Computed redesign of a nanobody against ester cyclase from Chitinophagaceae

The target is an ester cyclase from Chitinophagaceae, and the sequence shown may be one domain of it.

Target sequence: MDTILEKNKAIVKRFNYEVIQGKNAQAFDEIVHAQFVNHSVPAGAGNAGKDGVLQFLQLMWQVFPDLNVTINMQIAEDDLVMTYKTFQGTHKGTYMGIEPTNKSVSFSTIDIIRLNDDQAIEHWSIRDNSALWQQLTQNK

Starting nanobody sequence: QVQLVESGGGLVQPGGRLRLSCAASGFGFYVEIMQWYRQSPGTERELVAAIPIRGGSTDYGDSVKGRFTISRDNAKTTVYLEMNSLKPEDTATYYCSAEFDFTPYWGRGTQVTVSS

The two are predicted to dock like this:
Amino acid sequence: MDTILEKNKAIVKRFNYEVIQGKNAQAFDEIVHAQFVNHSVPAGAGNAGKDGVLQFLQLMWQVFPDLNVTINMQIAEDDLVMTYKTFQGTHKGTYMGIEPTNKSVSFSTIDIIRLNDDQAIEHWSIRDNSALWQQLTQNK
Amino acid sequence: QVQLVESGGGLVQPGGRLRLSCAASGFGFYVEIMQWYRQSPGTERELVAAIPIRGGSTDYGDSVKGRFTISRDNAKTTVYLEMNSLKPEDTATYYCSAEFDFTPYWGRGTQVTVSS
């Protein structure tokens, strides 16, 4: 039981370090379930599946090519892992109409992942977009 | 269902005014930033204005600063664009946008035509 919880945390850590930070396409395919659903995508908006996660990451990498992840806390119960983490990066690509500023930015998220067969199958998230926006638009 | 519905476009003389509205529904309101973009035929979409929903600075494209004002209602479900001193160069389809997971979601657009 404790071993399963630690295994699930390790899978989510691998996703953060190898995929999000490390851009490892093979690790992405191994960790993300083919039937993955991102519940934080509004209904009918499209792109809530596995392809949508990759598209999101590719957008993030274009905006922050040096994206770094710091995991602040993880909690696991049953088949769920919650991760509180901080992204850091340099603003090198256009984001929401804001051309590259070269500013160093930091913003945090809380992400909940459900695991099935050692793969991420469901996701919920809260992101502090206000902090990111303020950092990018400060001194304009 | 997620919806962004623009309204308030139309034909106006140079120097005139228009007020655009964007009603947002179905997002669960994790959206932190709403924006107006515009696009003329043969050009790329350009940022017109942006407003953080939870507070923070509004932002404007250089070509509209001082003439356009973005605002929101108290319920944070409708975003407005007040357009003053309109020029023929402002002729475009205006799109409301909301960002979620670095992905913009778009309305259908409303046409603004500035001509004598």
């Amino acid at each position: 039981m404790d071993t399963i919880l630690e295994k699930n945390k390790a899978i989510v850590k691998r996703f953060n370090y190898e995929v999000i930070q490390g851009k490892n396409a093979q690790a992405f395919d191994e960790i993300v379930h083919a039937q993955f659903v991102n519940h934080s995508v509004p209904a009918g908006a499209g792109n809530a599946g596995k392809d949508g996660v990759l598209q999101f990451l590719q957008l993030m990498w274009q905006v922050f090519p040096d994206l770094n992840v710091t995991i602040n806390m993880q909690i696991a119960e049953d088949d769920l892992v919650m991760t509180y983490k901080t992204f850091q990066g340099t603003h090198k690509g256009t984001y929401m109409g804001i051309e590259p500023t070269n500013k160093s930015v930091s913003f945090s998220t809380i992400d909940i992942i459900r695991l099935n067969d050692d793969q991420a199958i469901e996701h919920w998230s809260i992101r502090d977009n206000s902090a990111l926006w303020q950092q990018l638009t400060q001194n304009k | 269902q997620v919806q962004l519905v623009e309204s308030g476009g139309g034909l106006v003389q140079p120097g005139g005014r228009l007020r655009l509205s964007c009603a947002a529904s179905g997002f669960g309101f994790y959206v932190e930033i709403m924006q107006w973009y515009r696009q003329s035929p043969g050009t790329e979409r350009e940022l017109v204005a942006a407003i953080p929903i939870r507070g923070g600075s509004t932002d404007y494209g250089d070509s509209v600063k001082g003439r356009f004002t973005i605002s929101r209602d108290n319920a944070k479900t409708t975003v407005y664009l007040e357009m003053n001193s309109l020029k023929p160069e402002d002729t475009a389809t205006y799109y409301c946008s909301a960002e979620f997971d670095f992905t913009p979601y778009w309305g259908r657009g409303t046409q603004v035509t500035v001509s004598s």

Every structure and every outcome reported here was computed by a structure prediction model, and none was tested in an assay. Residues are numbered sequentially along each chain as shown, not by an antibody numbering scheme.

The first design carried two replacements in CDR2 of the starting nanobody, alanine 50 to leucine and glycine 55 to leucine. It was predicted to bind worse than its parent, the starting design. Both replacements put a larger, greasy side chain where a very small residue had been. Neither the parent nor the new design was placed on the target with confidence, so contacts could not explain the drop. The starting design remained the parent.

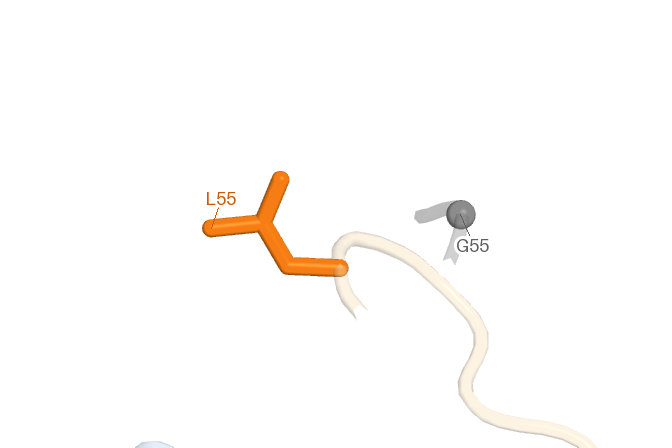
Close-up of glycine 55 to leucine, with the old side chain in gray, the new one in orange and target residues in blue wherever they are near enough to be drawn, which none is here; the old binder is laid onto the new pose. Dashes in these pictures mark polar contacts in a single prediction; the text goes by what most predictions agree on, which may be fewer bonds.

Threonine 103 to valine, in CDR3, was the only replacement in the next design, which was predicted to bind about as well as the parent. Valine is close to threonine in size but lacks its hydroxyl group. With no reliable placement before or after, the model gave no contact-based account of the result, and threonine 103 was kept.

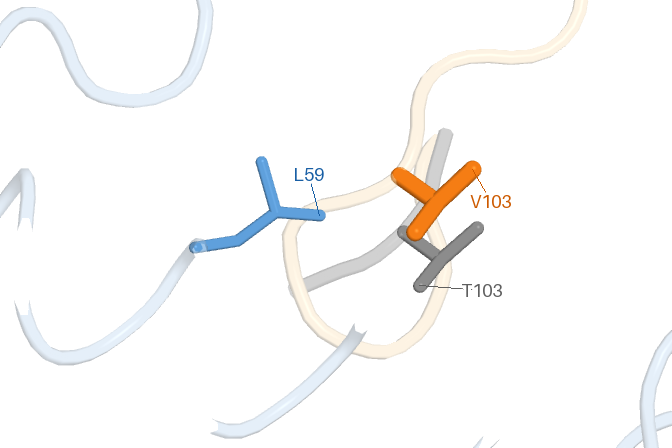
Close-up of threonine 103 to valine, with target residue Leu59 drawn.

Another design combined phenylalanine 27 to valine in CDR1 with phenylalanine 100 to tyrosine and threonine 103 to leucine in CDR3. It was predicted to bind worse than the starting design, which stayed the parent. The set removed one aromatic ring, added a hydroxyl to another and enlarged position 103. The interface was again unresolved on both sides of the comparison, so the decline could not be assigned to any one of the three.

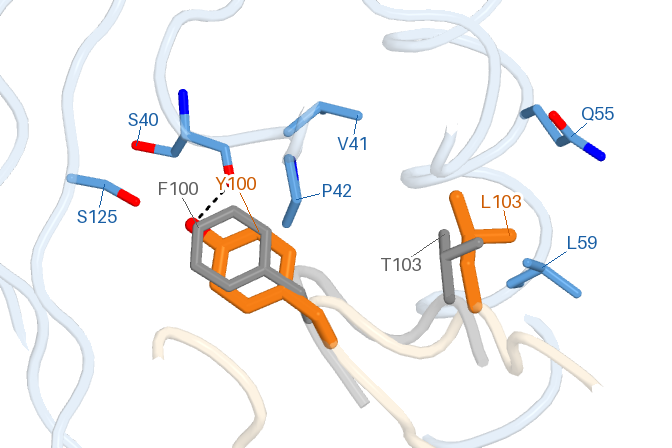
Close-up of phenylalanine 100 to tyrosine and threonine 103 to leucine, with target residues Ser40, Val41, Pro42, Gln55, Leu59 and Ser125 drawn.

Serine 57 to valine, in CDR2, was then made alone on the starting design. The prediction was binding about equal to the parent's. In the new model the backbone of Val57 formed a hydrogen bond with target Trp133, whereas Ser57 had no dependable contact to compare it with. Because that bond came from the backbone, it said little about the valine side chain. The replacement was not carried forward.

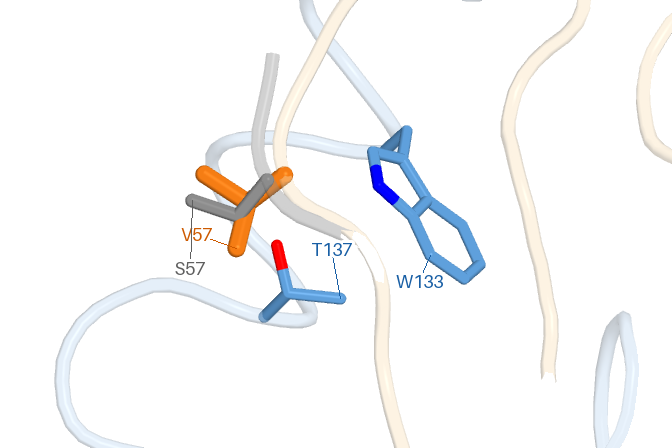
Close-up of serine 57 to valine, with target residues Trp133 and Thr137 drawn.

Two CDR2 replacements, proline 52 to aspartate and arginine 54 to leucine, were joined by phenylalanine 102 to proline in CDR3. Together they were predicted to bind worse than the starting design, and none was retained. They added a negative charge, removed a positive one and took away an aromatic ring. Neither model was settled enough to show which of these mattered.

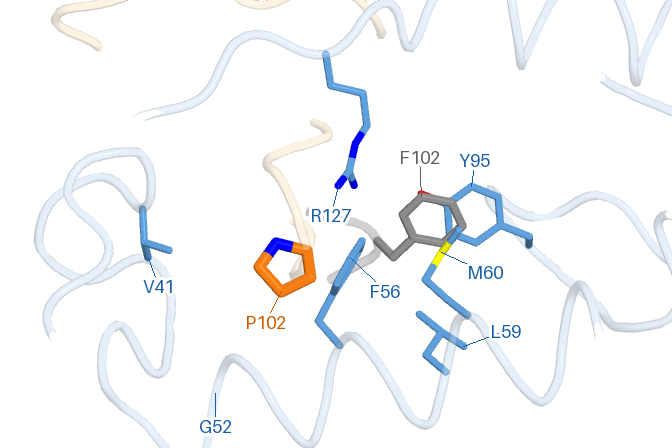
Close-up of phenylalanine 102 to proline, with target residues Val41, Gly52, Phe56, Leu59, Met60, Tyr95 and Arg127 drawn.

Tyrosine 30 to phenylalanine in CDR1 was combined with phenylalanine 102 to arginine and threonine 103 to valine in CDR3. This design, too, was predicted to bind worse than the starting parent. Since valine 103 alone had made little difference, the loss probably came from the other replacements or from the combination. No trustworthy contacts were available to decide between them, and the parent was unchanged.

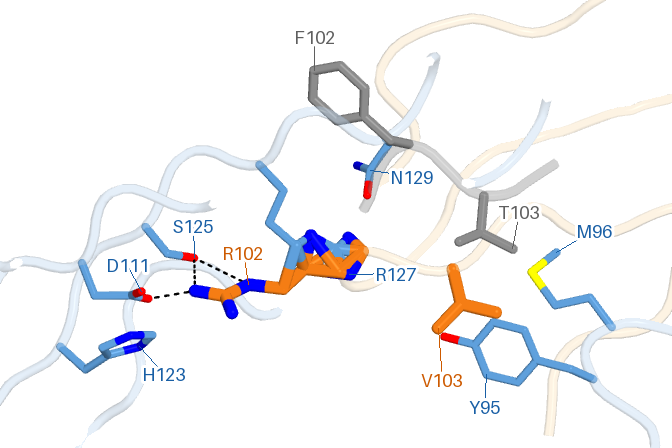
Close-up of phenylalanine 102 to arginine and threonine 103 to valine, the old binder laid onto the new pose, with target residues Tyr95, Met96, Asp111, His123, Ser125, Arg127 and Asn129 drawn.

The following design paired tyrosine 30 to lysine in CDR1 with phenylalanine 102 to leucine in CDR3, and it was predicted to bind worse than the starting design. One replacement exchanged an aromatic side chain for a charged one; the other kept a greasy side chain but lost the ring. The two effects could not be separated, and with the binding position still uncertain, contacts offered no explanation. Neither replacement was kept.

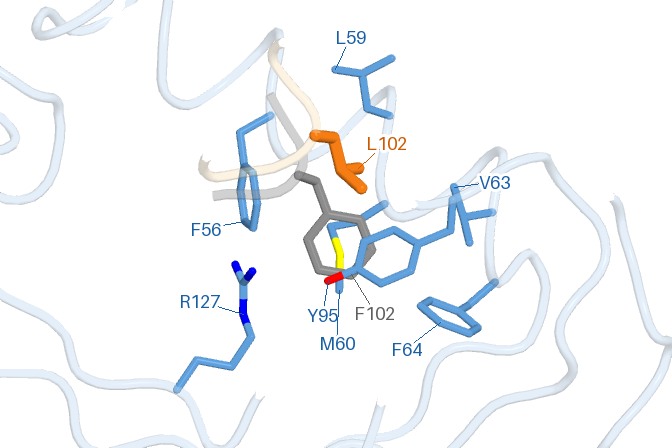
Close-up of phenylalanine 102 to leucine, with target residues Phe56, Leu59, Met60, Val63, Phe64, Tyr95 and Arg127 drawn.

Tyrosine 30 to leucine and isoleucine 33 to serine, both in CDR1, were made together on the starting design. Predicted binding was about the same as the parent's. The pair removed an aromatic ring at one position and exchanged a greasy side chain for a small polar one at the other. No firm interface emerged, so it remained open whether neither change mattered or the two offset each other. The starting design was kept.

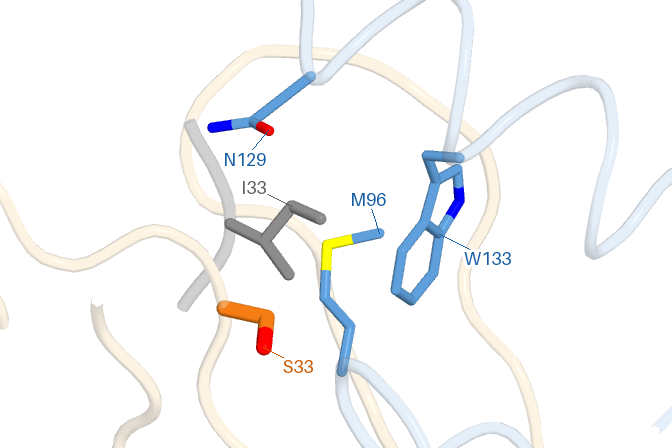
Close-up of isoleucine 33 to serine, with target residues Met96, Asn129 and Trp133 drawn.

Aspartate 101 to asparagine, in CDR3, was tested by itself and was predicted to bind about as well as the starting design. It removed a negative charge at nearly constant size. Asn101 was modelled against target Phe56, with a hydrogen bond to Arg127. Asp101 had no confident contacts in the parent, so it was unclear whether these were new. The aspartate stayed.

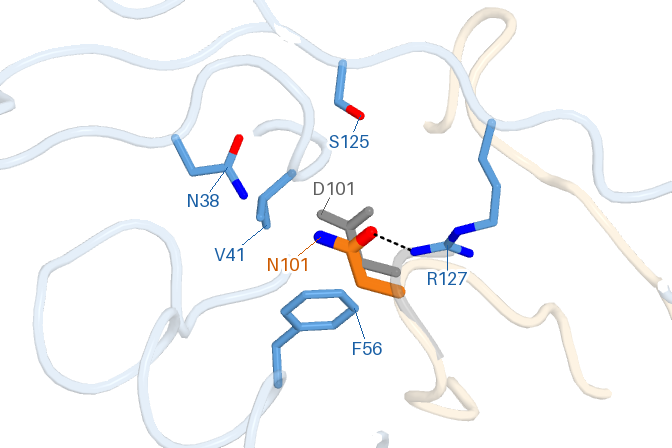
Close-up of aspartate 101 to asparagine, with target residues Asn38, Val41, Phe56, Ser125 and Arg127 drawn.

Isoleucine 33 to serine in CDR1 was combined with proline 52 to leucine in CDR2. This design was predicted to bind far better than the starting design, and both replacements were carried forward in a new parent. The model now placed the nanobody confidently, with Ser33 beside target Met96 and Leu52 against Asn129, Ser130 and Trp133. Serine 33 had brought no clear change when paired with leucine 30, so the greasy leucine 52 may have contributed much of the gain, but it was never tested alone.

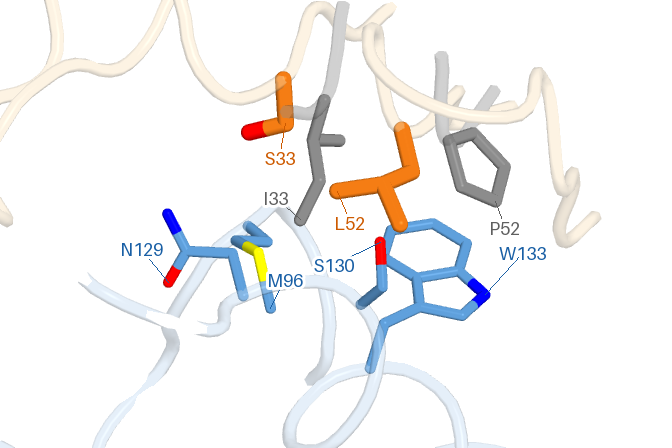
Close-up of proline 52 to leucine and isoleucine 33 to serine, with target residues Met96, Asn129, Ser130 and Trp133 drawn.

On this new parent, glutamine 35 to alanine in CDR1 was predicted to bind worse. The side chain of Gln35 had formed a hydrogen bond with the backbone of target Met96 and had lain against Met96 and Gly97. Ala35 kept no steady contact with the target. Since this was the only replacement, the likely reason is that alanine is too short and nonpolar to replace what glutamine supplied. Glutamine 35 was retained.

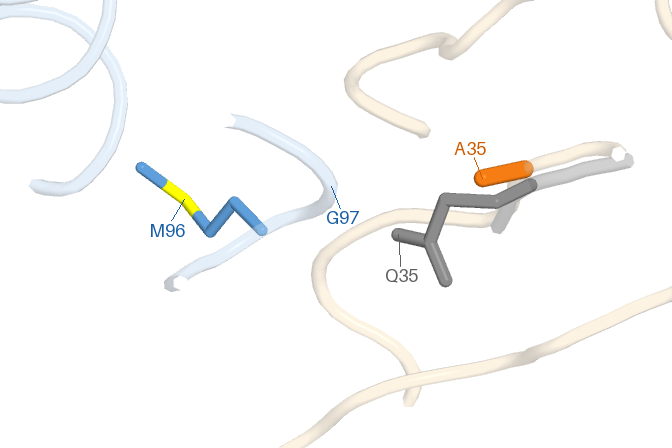
Close-up of glutamine 35 to alanine, with target residues Met96 and Gly97 drawn.

Two CDR3 replacements, phenylalanine 102 to tyrosine and tyrosine 105 to glutamate, made a design predicted to bind far worse than the parent. In the parent, Phe102 sat among target Phe56, Leu59, Met60, Val63, Phe64 and Tyr95, while Tyr105 only grazed Ala45 and Asn47. With both changed, the confident placement disappeared. Added polarity and charge in this region may have been poorly tolerated, but the two replacements could not be judged separately. The parent stood.

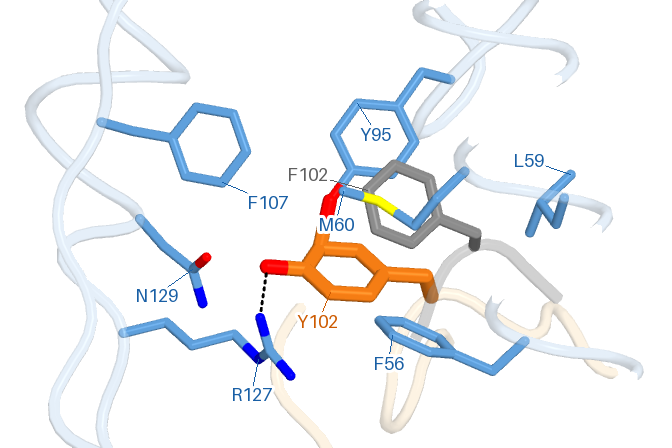
Close-up of phenylalanine 102 to tyrosine, with target residues Phe56, Leu59, Met60, Tyr95, Phe107, Arg127 and Asn129 drawn.

Phenylalanine 102 to tyrosine was made again, this time with tyrosine 30 to alanine in CDR1 and serine 57 to aspartate in CDR2. The design was predicted to bind worse than the same parent. Tyr102 kept all the target neighbors of Phe102, and Asp57 still lay against Trp133. At position 30, the side-chain hydrogen bond to the backbone of His39 was lost, along with contacts to Ser40 and Val41, leaving only Pro42. Gln35 also lost its bond to the Met96 backbone, while Tyr105 gained one to the backbone of Ala45. The small alanine may explain part of the decline, though the trio was not separated. None was kept.

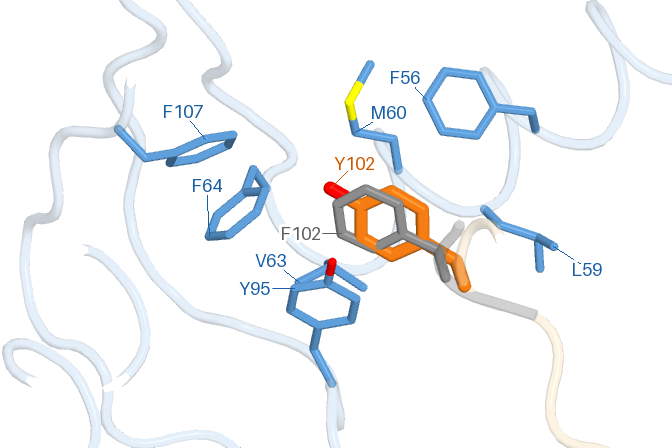
Close-up of phenylalanine 102 to tyrosine, with target residues Phe56, Leu59, Met60, Val63, Phe64, Tyr95 and Phe107 drawn.

Threonine 58 to arginine in CDR2 and phenylalanine 102 to valine in CDR3 were combined next, and the result was predicted to bind far worse than the parent. Arg58 touched target Trp133 as marginally as Thr58 had. Val102 still met Phe56, Leu59, Met60 and Tyr95 but no longer reached Val63 or Phe64. A new contact between Glu32 and Asn129 did not make up the difference. The smaller, nonaromatic valine probably filled the greasy site less well, although arginine 58 could not be excluded as a cause. The parent was unchanged.

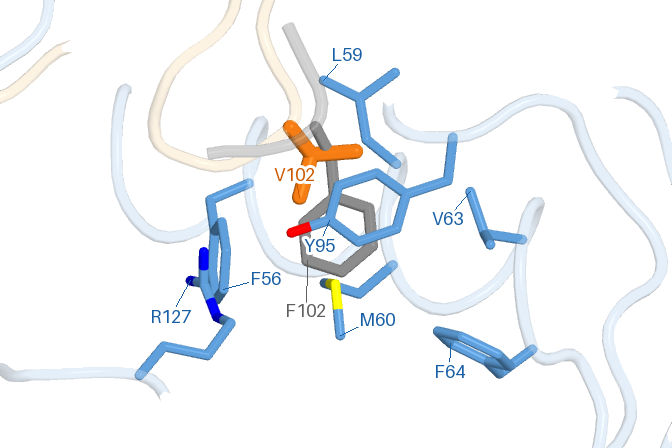
Close-up of phenylalanine 102 to valine, with target residues Phe56, Leu59, Met60, Val63, Phe64, Tyr95 and Arg127 drawn.

Aspartate 101 to glutamine, a single CDR3 replacement, was predicted to bind better than the parent and was carried forward. Asp101 had formed a salt bridge with target Arg127 and touched Phe56. Gln101 gave up the salt bridge but made hydrogen bonds to Asn38 and Ser125, kept Phe56 and added Val41. Nearby, Phe100 exchanged Ser40 for Ala45, and Glu99 lost its contact with Tyr95. The longer, uncharged glutamine probably suited this mixed polar and greasy patch better.

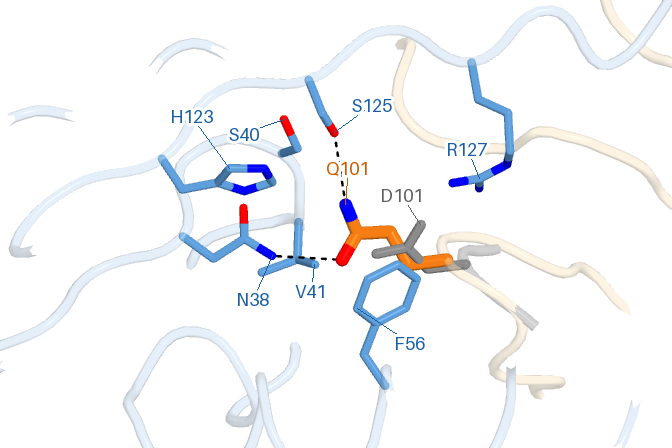
Close-up of aspartate 101 to glutamine, with target residues Asn38, Ser40, Val41, Phe56, His123, Ser125 and Arg127 drawn.

With glutamine 101 in the parent, the next design combined tyrosine 30 to phenylalanine in CDR1, serine 57 to glycine in CDR2 and phenylalanine 100 to valine in CDR3. It was predicted to bind better, and all three replacements were kept. Phe30 lost the hydrogen bond to the His39 backbone but still covered target Ser40, Val41 and Pro42. Gly57 had less contact with Trp133. Val100 held Val41 and Pro42 but let go of Ala45, which Tyr105 now covered. The backbone of Arg54 gained a hydrogen bond to Ser130, while Glu32 lost one to Tyr95. These mixed changes did not clearly explain the gain or show which replacement produced it.

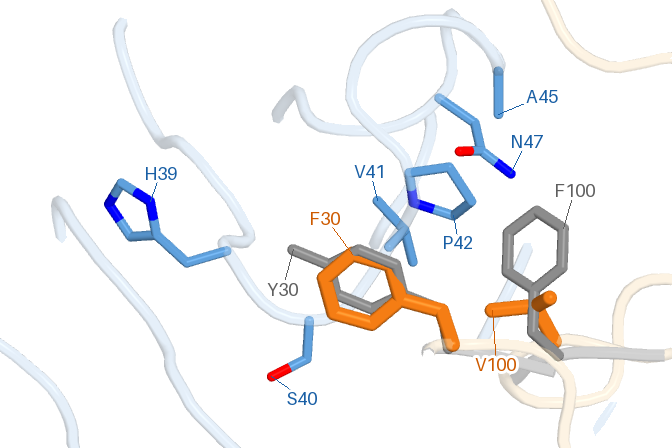
Close-up of tyrosine 30 to phenylalanine and phenylalanine 100 to valine, with target residues His39, Ser40, Val41, Pro42, Ala45 and Asn47 drawn.

Glycine 26 to serine in CDR1, glycine 57 to leucine in CDR2 and phenylalanine 102 to proline in CDR3 were then introduced together. The design was predicted to bind far worse than the parent. Leu57 gained ground against target Ser130, Trp133 and Gln134, but Pro102 kept only Phe56 and Leu59 from the wide set around Phe102. Contacts of Val2 with Pro42 and Ala45, and of Gln35 with Met96, were also lost. Losing the aromatic ring at 102 was probably costly, though the other two replacements may have added to the harm. All three were dropped.

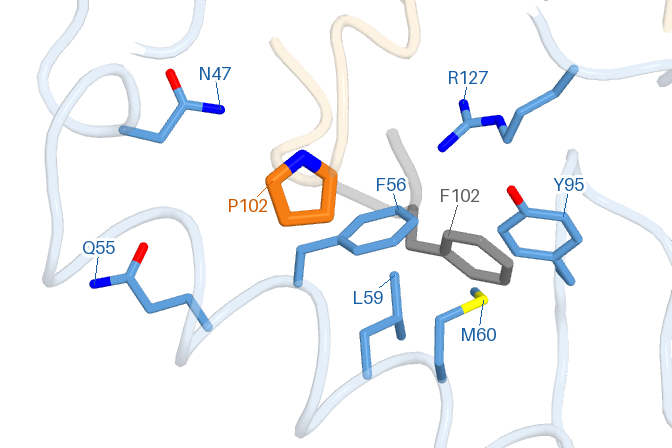
Close-up of phenylalanine 102 to proline, with target residues Asn47, Gln55, Phe56, Leu59, Met60, Tyr95 and Arg127 drawn.

Valine 100 to threonine, in CDR3, was made alone and was predicted to bind worse than the parent. Val100 had rested against target Val41 and Pro42; Thr100 kept only Pro42. Glu32 regained a hydrogen bond to Tyr95, but this did not offset the loss. The two side chains are similar in size, so threonine's added polarity was the likelier problem beside these greasy residues. Valine 100 stayed.

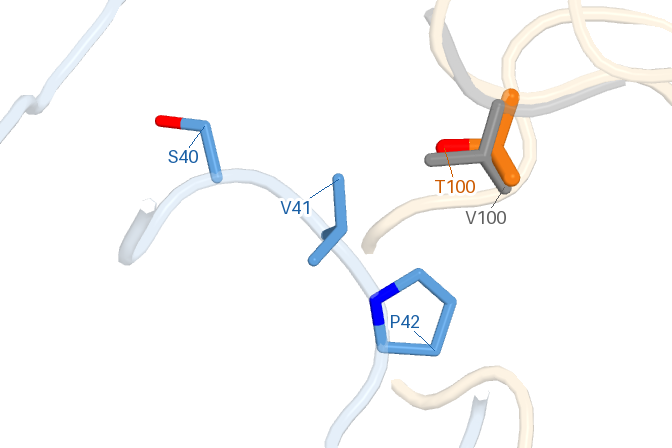
Close-up of valine 100 to threonine, with target residues Ser40, Val41 and Pro42 drawn.

The best design overall was therefore the parent of that comparison. It carried phenylalanine 30, serine 33, leucine 52, glycine 57, valine 100 and glutamine 101, and was predicted to bind far better than the starting nanobody.

Final nanobody sequence: QVQLVESGGGLVQPGGRLRLSCAASGFGFFVESMQWYRQSPGTERELVAAILIRGGGTDYGDSVKGRFTISRDNAKTTVYLEMNSLKPEDTATYYCSAEVQFTPYWGRGTQVTVSS

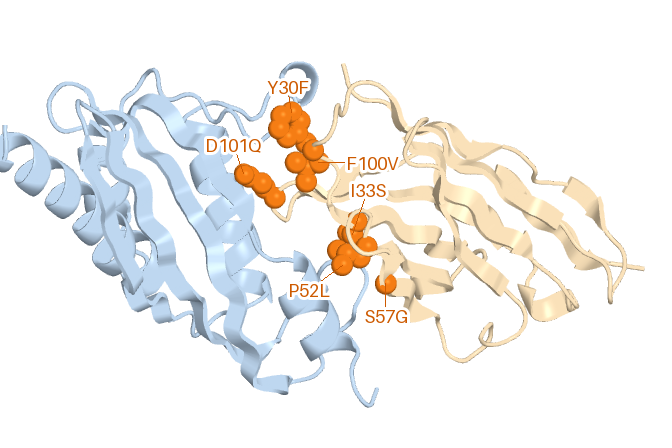
The whole final complex, with the target in pale blue, the nanobody in pale orange and the side chains that differ from the start as orange spheres.

For this target, the predictions favor an interface centered on CDR3, with CDR1 and CDR2 on either side. Position 102 called for a large aromatic, nonpolar side chain among Phe56, Leu59, Met60, Val63, Phe64 and Tyr95. Every design that replaced Phe102 was predicted to bind worse, whether with tyrosine, leucine, valine, proline or arginine, although other replacements were always present. At 101, glutamine was favored over aspartate for its contacts with Asn38, Ser125, Val41 and Phe56. At 100, valine was favored over threonine beside Val41 and Pro42.

In CDR1, Gln35 was worth keeping for its polar link to the Met96 backbone. Phenylalanine at 30 and serine at 33 belonged to improved combinations, but neither was credited alone. In CDR2, a greasy leucine at 52 appeared to suit Asn129, Ser130 and Trp133, with the same reservation. Glu32, modelled with Arg127 and Asn129, and Asp59, modelled with Lys140, supplied matching charge at the edges but were never varied. The predictions advise against shrinking or adding polarity to the greasy CDR3 contacts, and against removing Gln35. They left position 57 unsettled, since more contact there did not reliably accompany better predicted binding.